Nanobody design against a ChrR cupin-like domain protein

The target is a ChrR cupin-like domain protein from Gammaproteobacteria.

Target sequence: MIIPFMKENIKWSKTPFSGVEFCWLSEKTENGRTAILKFDDHAELPLHNHPGWEQIYVLEGRLQINSEIYKTNDFALIEGKTDHSILALEPSKYITISQIEGVNIIE

Starting nanobody, numbered sequentially along the chain: EVQLVESGGGLVQAGGSLRLSCAASGSILDVYMMGWYRQAPGKQRVVVASILTGGGLIYSNSVKGRFTISRDNAKNTVYLQMNSLKPEDTAVYYCWLADMGDDDYWGQGTQVTVSS

Predicted structure:
């Protein structure tokens, strides 16, 4: 069974973090869930982690994830429970696949 | 217009529990996100817990495992079950709601005080 999601159906939803919005591209399954994220210029996700791994593929822009800068077509696998922050150095978008739902904000 | 009403705060001993409620009233026909922030004296308002549109949970590490956020979509109400309360949890707790528009809505806050 193929479950389509066409780009025309993207509806940006807010997050608790100013300038960061998202859209679920798939439903939650035992094998993860896919979202697209959109960052305004200099918007950021603060230091956080997830219980499982996360895979990030950058669609456009420039994002600093911890100490490295990721640009269009760059990829990161973030192992479960790894602390990371994300800062957009310009307006940016990426697709993420998260193995296990949940975000733990490090204060 | 949307209004948010928090309830359930108060004074409680360390180790105790409270359940906060936040009811949204008004015409909210679109998909929306709800959550809880808190502000301790002299500190900035920070996120405690949130339920994202379409699911997905966010918790601060300081409350994970002790607090549980839940939502009743039929009543447009979000809850925060706060267990194993600590003096560090003392703050004004604010409900917030973000819909598809540019508008964020905030409650007036409810005081939670945890005595040692």
């Amino acid at each position: 069974m193929i479950i389509p999601f066409m780009k025309e159906n993207i509806k940006w939803s807010k997050t608790p973090f100013s300038g960061v919005e998202f859209c679920w591209l798939s439903e939650k399954t035992e094998n993860g869930r896919t979202a697209i994220l959109k960052f305004d210029d200099h918007a950021e996700l603060p230091l956080h982690n997830h219980p499982g791994w996360e895979q990030i593929y950058v669609l456009e822009g420039r994002l600093q994830i911890n100490s490295e800068i990721y640009k269009t077509n760059d990829f990161a696998l973030i192992e479960g429970k790894t602390d990371h922050s994300i800062l957009a150095l310009e307006p940016s978008k990426y697709i993420t696949i998260s193995q296990i739902e949940g975000v733990n904000i490090i204060e | 217009e949307v209004q948010l009403v928090e309830s359930g705060g108060g004074l409680v001993q360390a180790g105790g529990s409270l359940r906060l409620s936040c009811a949204a009233s008004g015409s909210i026909l679109d998909v929306y996100m709800m959550g809880w922030y808190r502000q301790a004296p002299g500190k900035q308002r920070v996120v405690v817990a949130s339920i994202l549109t379409g699911g997905g949970l966010i918790y601060s590490n300081s409350v994970k495992g002790r607090f549980t956020i839940s939502r009743d979509n039929a009543k447009n109400t979000v809850y925060l079950q706060m267990n194993s309360l600590k003096p560090e949890d003392t703050a004004v707790y604010y409900c917030w709601l973000a819909d598809m528009g540019d508008d964020d809505y905030w409650g007036q806050g409810t005081q939670v005080t945890v005595s040692s």

All structures and binding effects here are computed rather than measured, and may be mistaken.

In round 1, carrying M33N+G56F+A98V, the nanobody is probably a much stronger binder than the parent sequence. In CDR1, M33 lies against target K14, T15 and P16, whereas N33 hydrogen-bonds to target S13 and the K14 backbone. In CDR2, G56 offers only a backbone hydrogen bond to target E101, while F56 lays a ring against target W24, E101, G102 and V103. V98 in CDR3 keeps the alanine's contact with target K14. New buried surface and polar pairing could both help, and all three mutations are carried forward.

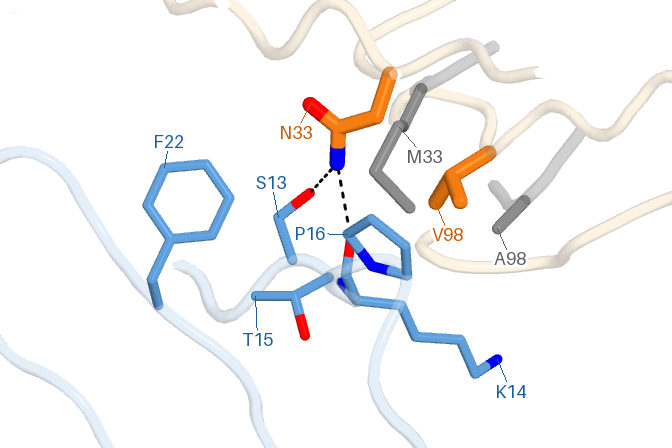
M33N and A98V beside target S13, K14, T15, P16 and F22, with old side chains gray, new ones orange and target residues blue. Here and below, any dashes link polar atoms that lie close in one sampled model; some don't hold up in repeat predictions, and the text doesn't count them.

In round 2, the S50D+F56L variant is set against the parent sequence, and its predicted binding is about the same. L56 covers the same target residues as the phenylalanine, suggesting that hydrophobic bulk matters more here than aromaticity. Position 50 in CDR2 only grazes target P16, as serine or aspartate. The parent stays, as it does after any round without a predicted gain.

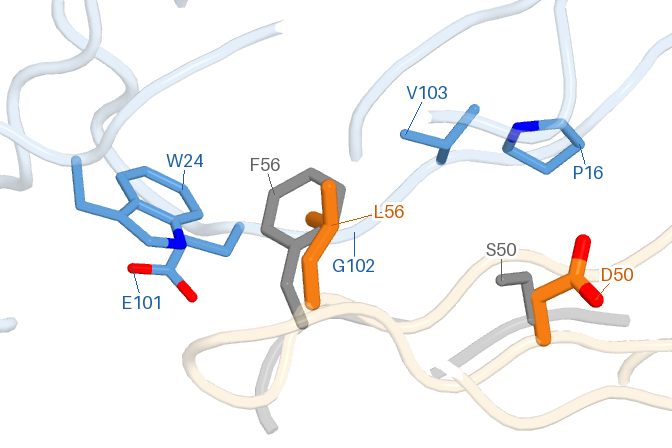
F56L and S50D with target P16, W24, E101, G102 and V103.

Introduced in round 3, I58T+M100I+D104N is a major setback for predicted binding. The variant cannot be placed reliably on the target, so only the old contacts offer clues. I58 in CDR2 sits in a hydrophobic patch of target P16, F17, V103 and I105, where a smaller, polar threonine is likely to fit poorly. In CDR3, D104 forms a salt bridge with target K14 that asparagine cannot make, and M100 bonds to target K11 through its backbone.

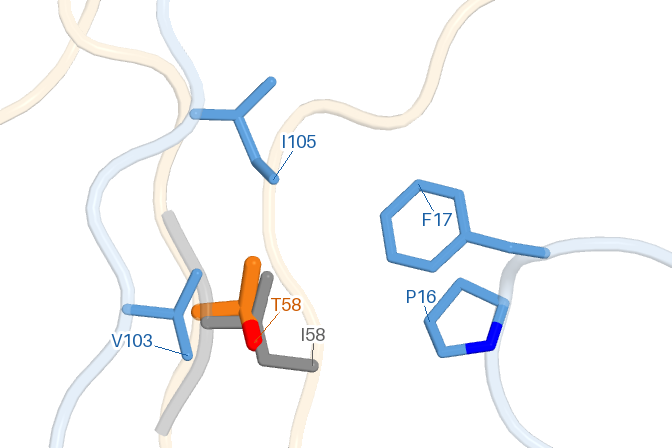
I58T with target P16, F17, V103 and I105.

The L52I+G55A variant of round 4 is predicted to show far weaker binding than the parent sequence. I52 keeps the leucine's contact with target F22 and adds P16, while A55 loses the glycine's faint contact with target E101. Nearby, binder T53 loses its backbone hydrogen bond to target W24. Branching at 52 or reduced flexibility at 55 may distort CDR2, though the contacts hardly explain so large a drop.

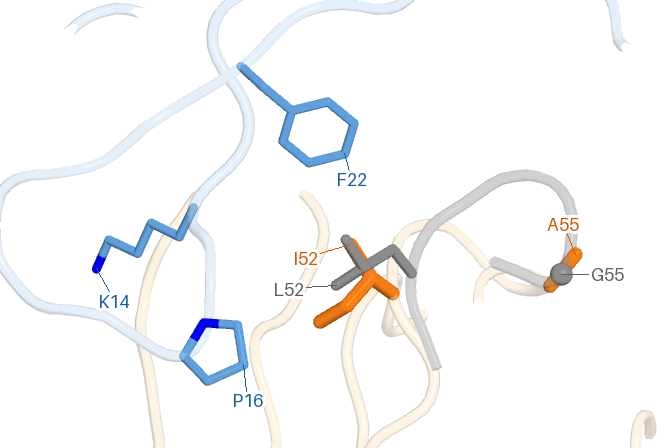
L52I and G55A with target K14, P16 and F22.

With S50F+G54M+I58T in round 5, the nanobody is probably a far weaker binder than the parent sequence. No dependable model of the complex emerges. Binder S50 and G54 are small residues that only skim the target, at P16 and at R33 and E101 respectively, and may lack room to grow. I58T again puts a polar group where the hydrophobic patch is met.

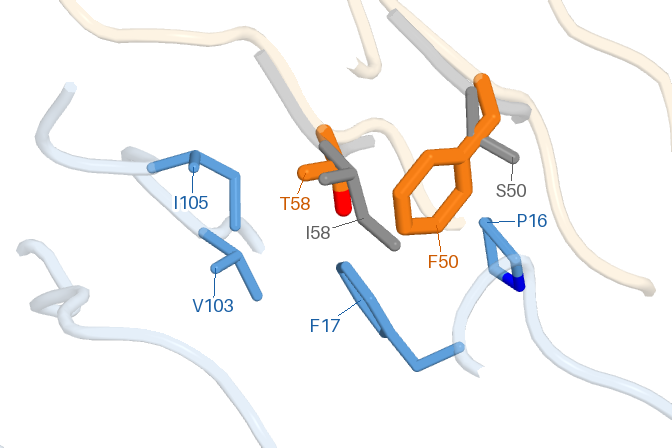
I58T and S50F with target P16, F17, V103 and I105.

Round 6 compares G55Q+L57R+D102S with the parent sequence, and the modelled binding is inferior. Q55 remains marginal at target E101, and R57 preserves the backbone pairing with target V103. The clearest change is in CDR3, where D102 rests against target S13 and hydrogen-bonds with K14, although its charge is close to that of target E21. S102 keeps only a new bond to the target W12 backbone, so the lost hold on K14 may outweigh any relief from repulsion.

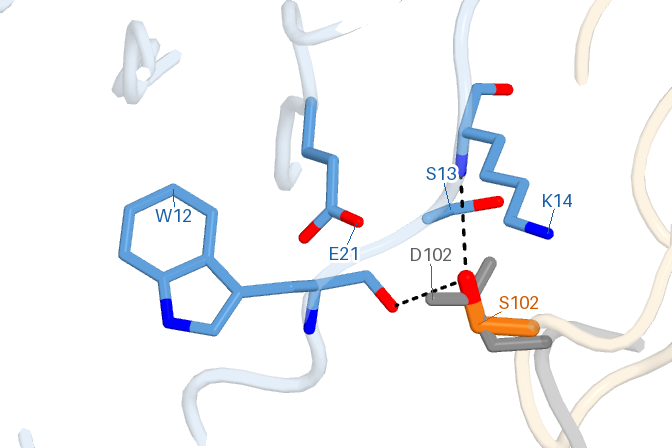
D102S with target W12, S13, K14 and E21.

In round 7, Y59H+V98N+M100E is predicted to be a large setback for binding. H59 retains the tyrosine's backbone pairing with target V103 and I105, and N98 still meets target K14. E100 gives up the backbone bond to target K11 and merely brushes W12. Binder W96 also loses touch with target K14, so the more polar CDR3 may sit less snugly.

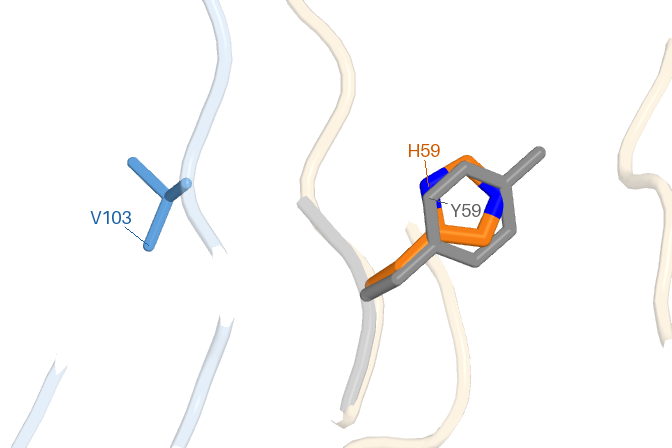
Y59H with target V103.

Round 8's L52S+I58V+D104A variant is expected to bind much more weakly than the parent sequence. All three side chains shrink. S52 has little contact left with target F22, V58 no longer reaches target I105, and A104 abandons the salt bridge to target K14. The nanobody shifts on the target, and binder N33 and Y37 lose their hydrogen bonds, as might follow from weakening several anchors at once.

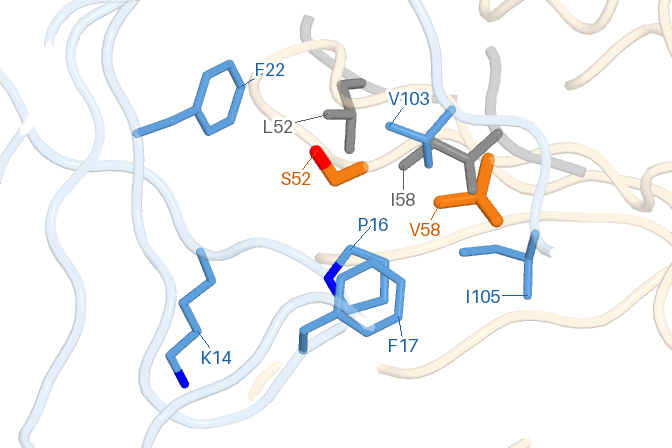
I58V and L52S with target K14, P16, F17, F22, V103 and I105.

Carrying Y32S+G55N+F56Y in round 9, the nanobody probably binds about as well as the parent sequence. Y56 covers the same target surface as F56, so its hydroxyl appears to be tolerated. S32 loses only the tyrosine's glancing contacts with target K11 and S13, and N55 stays peripheral at target E101. Position 55 therefore does not seem to require glycine.

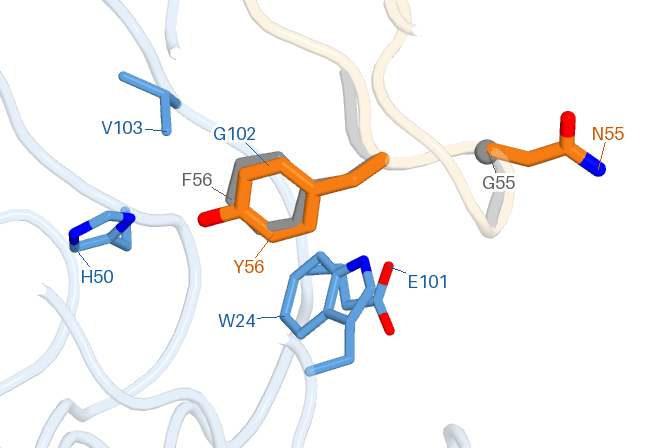
F56Y and G55N with target W24, H50, E101, G102 and V103.

When I58M+Y59H+D102L is set against the parent sequence in round 10, its computed binding is far inferior. M58 reaches the same hydrophobic patch as isoleucine, and H59 keeps the backbone pairing, so the contacts reveal no fault at either position. L102, however, loses the hydrogen bonds to target K14 and only skims W12, S13 and K14. That polar stretch probably needs a hydrogen-bonding partner.

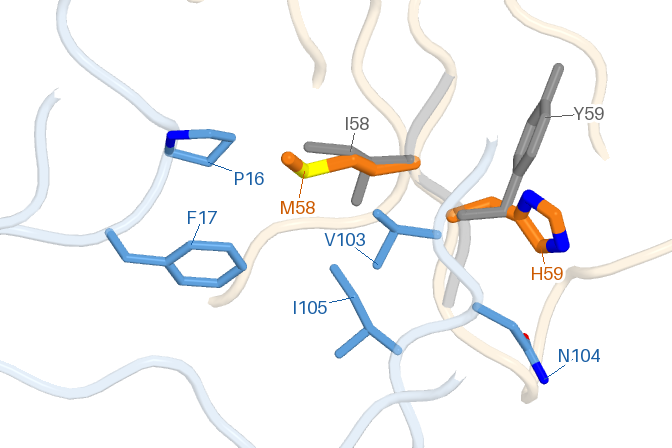
I58M and Y59H with target P16, F17, V103, N104 and I105.

Introduced in round 11, Y32I+T53S is a predicted improvement for binding. I32 only grazes target S13, where the tyrosine grazed both K11 and S13. S53 keeps the threonine's backbone and side-chain hydrogen bonds to target W24, so the methyl group seems dispensable. These nearly unchanged contacts do not explain the gain. Both mutations join the parent sequence.

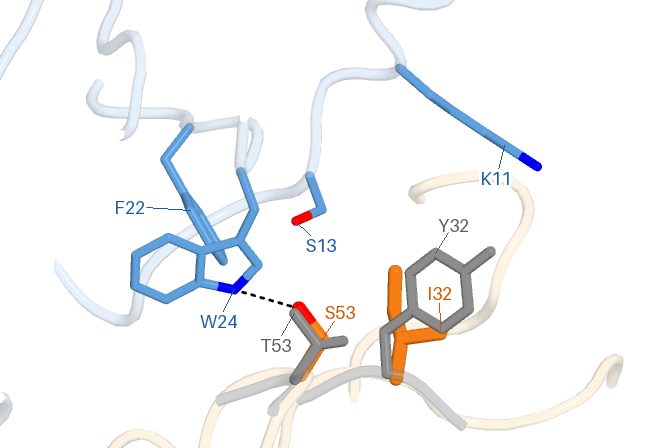
T53S and Y32I with target K11, S13, F22 and W24.

The Y59N+D102Q+D104L variant of round 12 is predicted to bind far more weakly than the parent sequence. N59 preserves the backbone pairing, and Q102 keeps the aspartate's contacts with target S13 and K14 without repelling E21. L104 loses contact with target K14, as does binder W96. Removing both acids near this lysine may be costly, and losing the ring at 59 could also matter.

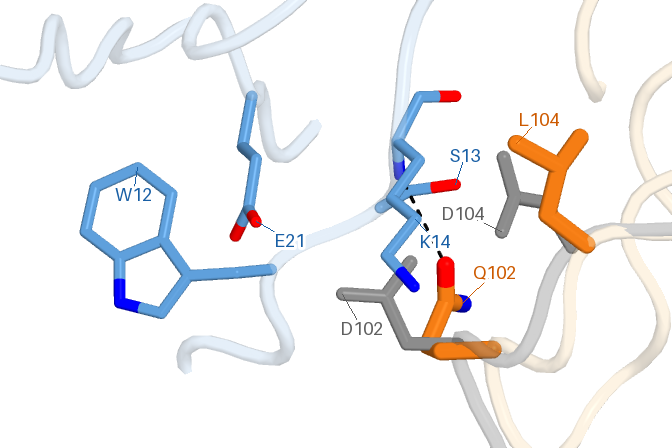
D102Q and D104L with target W12, S13, K14 and E21.

With S50T+S53P+F56L in round 13, the nanobody is probably a much weaker binder than the parent sequence. T50 touches target P16 just as serine does. P53 gains contact with target S13 and F22 but has no hydroxyl to bond with W24. L56 now meets target F22 in place of E101 and V103, and binder I58 loses target F17. Since F56L appears tolerated in round 2, a CDR2 loop reshaped by proline is a plausible cause.

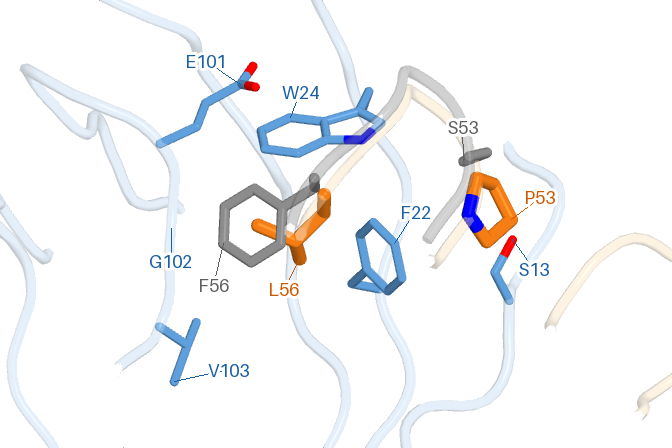
F56L and S53P with target S13, F22, W24, E101, G102 and V103.

In round 14, M34A+G101D+D102N is compared with the parent sequence, and its predicted binding is superior. Binder positions 34 and 101 make no lasting target contact before or after. N102 keeps the hold on target S13 and K14, adds a bond to the W12 backbone, and hydrogen-bonds to target E21, which the aspartate faced with a like charge. Binder D104 also regains its salt bridge to target K14. Replacing repulsion with a hydrogen bond is an attractive explanation, although D102N is never tested alone. All three mutations are carried forward.

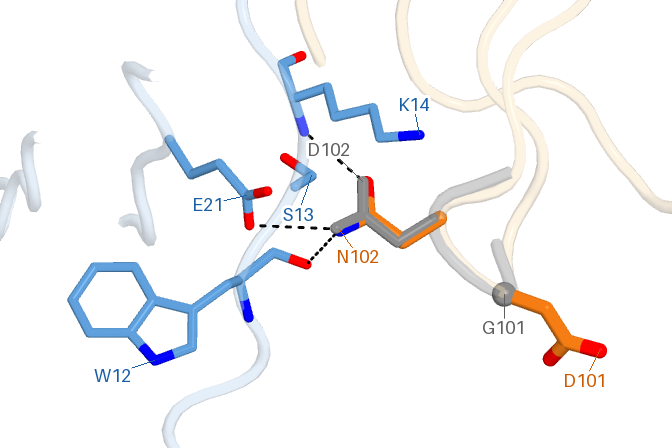
D102N and G101D with target W12, S13, K14 and E21.

Made in round 15, L52G+I58T+D104Q is a severe setback for modelled binding. G52 has no side chain to lay against target F22, and T58 holds target V103 and I105 but loses P16 and F17. Q104 still touches target K14, without the salt bridge. Hydrophobic contact and charge pairing weaken together, and their shares cannot be separated.

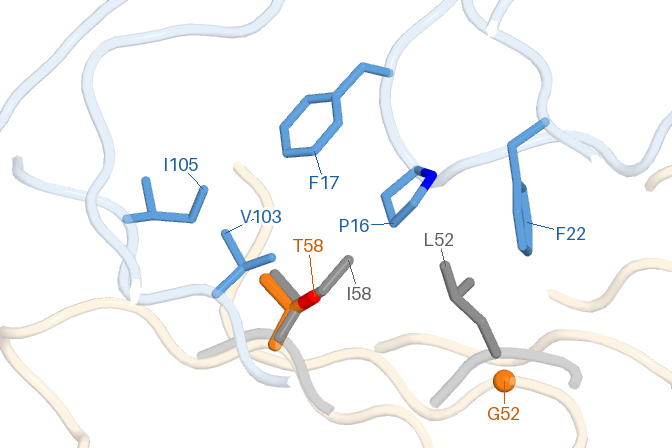
I58T and L52G with target P16, F17, F22, V103 and I105.

Round 16's I58V+N102Q variant is expected to show weaker binding than the parent sequence. One carbon smaller than isoleucine, V58 loses target P16 and F17. The longer Q102 still bonds to target K14 and adds a bond to S13, but loses those to E21 and the W12 backbone. Both substitutions conserve the chemistry, which suggests that side-chain length matters at one or both sites.

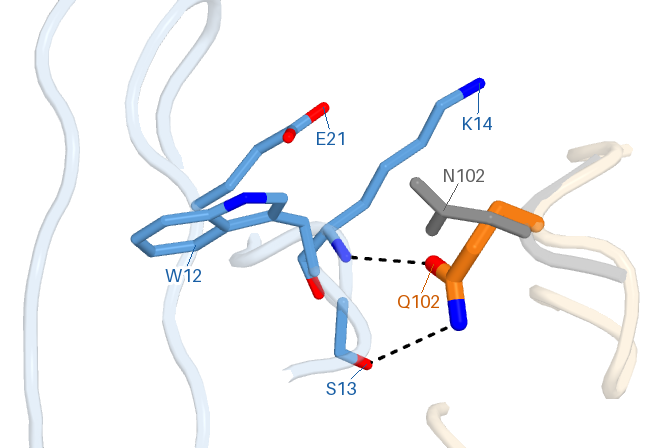
N102Q with target W12, S13, K14 and E21.

Carrying N33D+S53I+D103N in round 17, the nanobody is probably a weaker binder than the parent sequence. D33 loses the hydrogen bonds to target S13 and the K14 backbone, perhaps because aspartate lacks the amide's donor group. I53 gains contact with target F22 but forfeits the side-chain bond to W24. Binder position 103 stays marginal at target K14 either way.

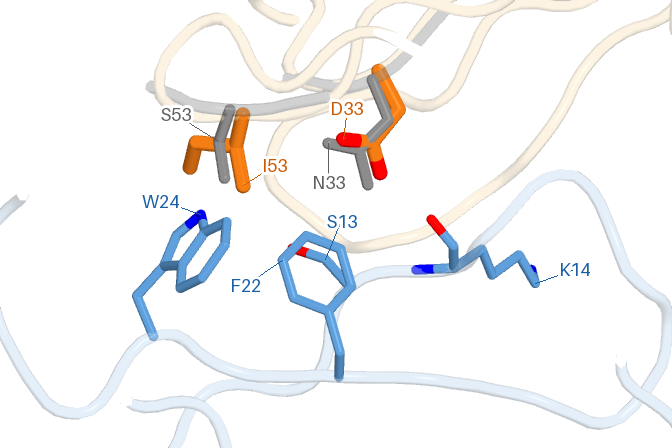
S53I and N33D with target S13, K14, F22 and W24.

The best design overall comes from round 14. It carries Y32I+M33N+M34A+T53S+G56F+A98V+G101D+D102N, has a confidently modelled interface, and is predicted to bind far better than the starting nanobody.

Final sequence: EVQLVESGGGLVQAGGSLRLSCAASGSILDVINAGWYRQAPGKQRVVVASILSGGFLIYSNSVKGRFTISRDNAKNTVYLQMNSLKPEDTAVYYCWLVDMDNDDYWGQGTQVTVSS

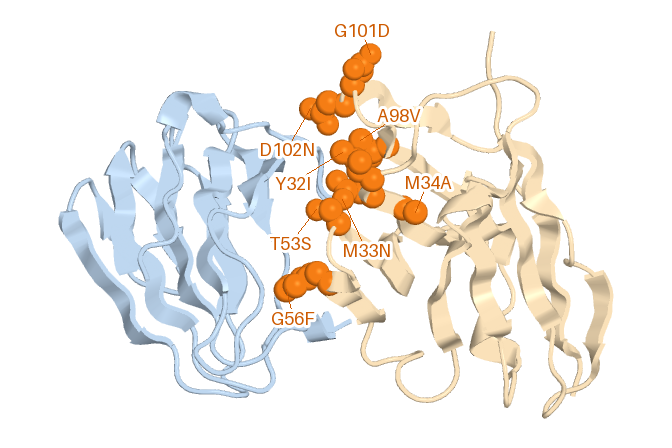
The final complex, with the target pale blue, the binder pale orange and side chains that differ from the start as orange spheres.

The predictions favor a binder that covers this target's hydrophobic surfaces closely. That means isoleucine at 58 against target P16, F17, V103 and I105, leucine at 52 against target F22, and a large residue at 56 beside target W24, where phenylalanine, tyrosine and leucine all appear workable. Binder 57, 59 and 61 pair backbones with target V103 and I105, while S60 and S62 bond to target E107. Tyrosine is the safer choice at 59, since every variant replacing it fares poorly.

At the polar sites, the predictions favor asparagines at binder 33 and 102 for the target's W12 to K14 stretch and E21, a small hydroxyl side chain at 53 for target W24, and aspartate at 104 for target K14. They disfavor shrinking 52 or 58, removing the charge at 104, and putting proline or isoleucine at 53 or serine or leucine at 102. Each preference rests on mutations made in combination, so none is established for a single position alone.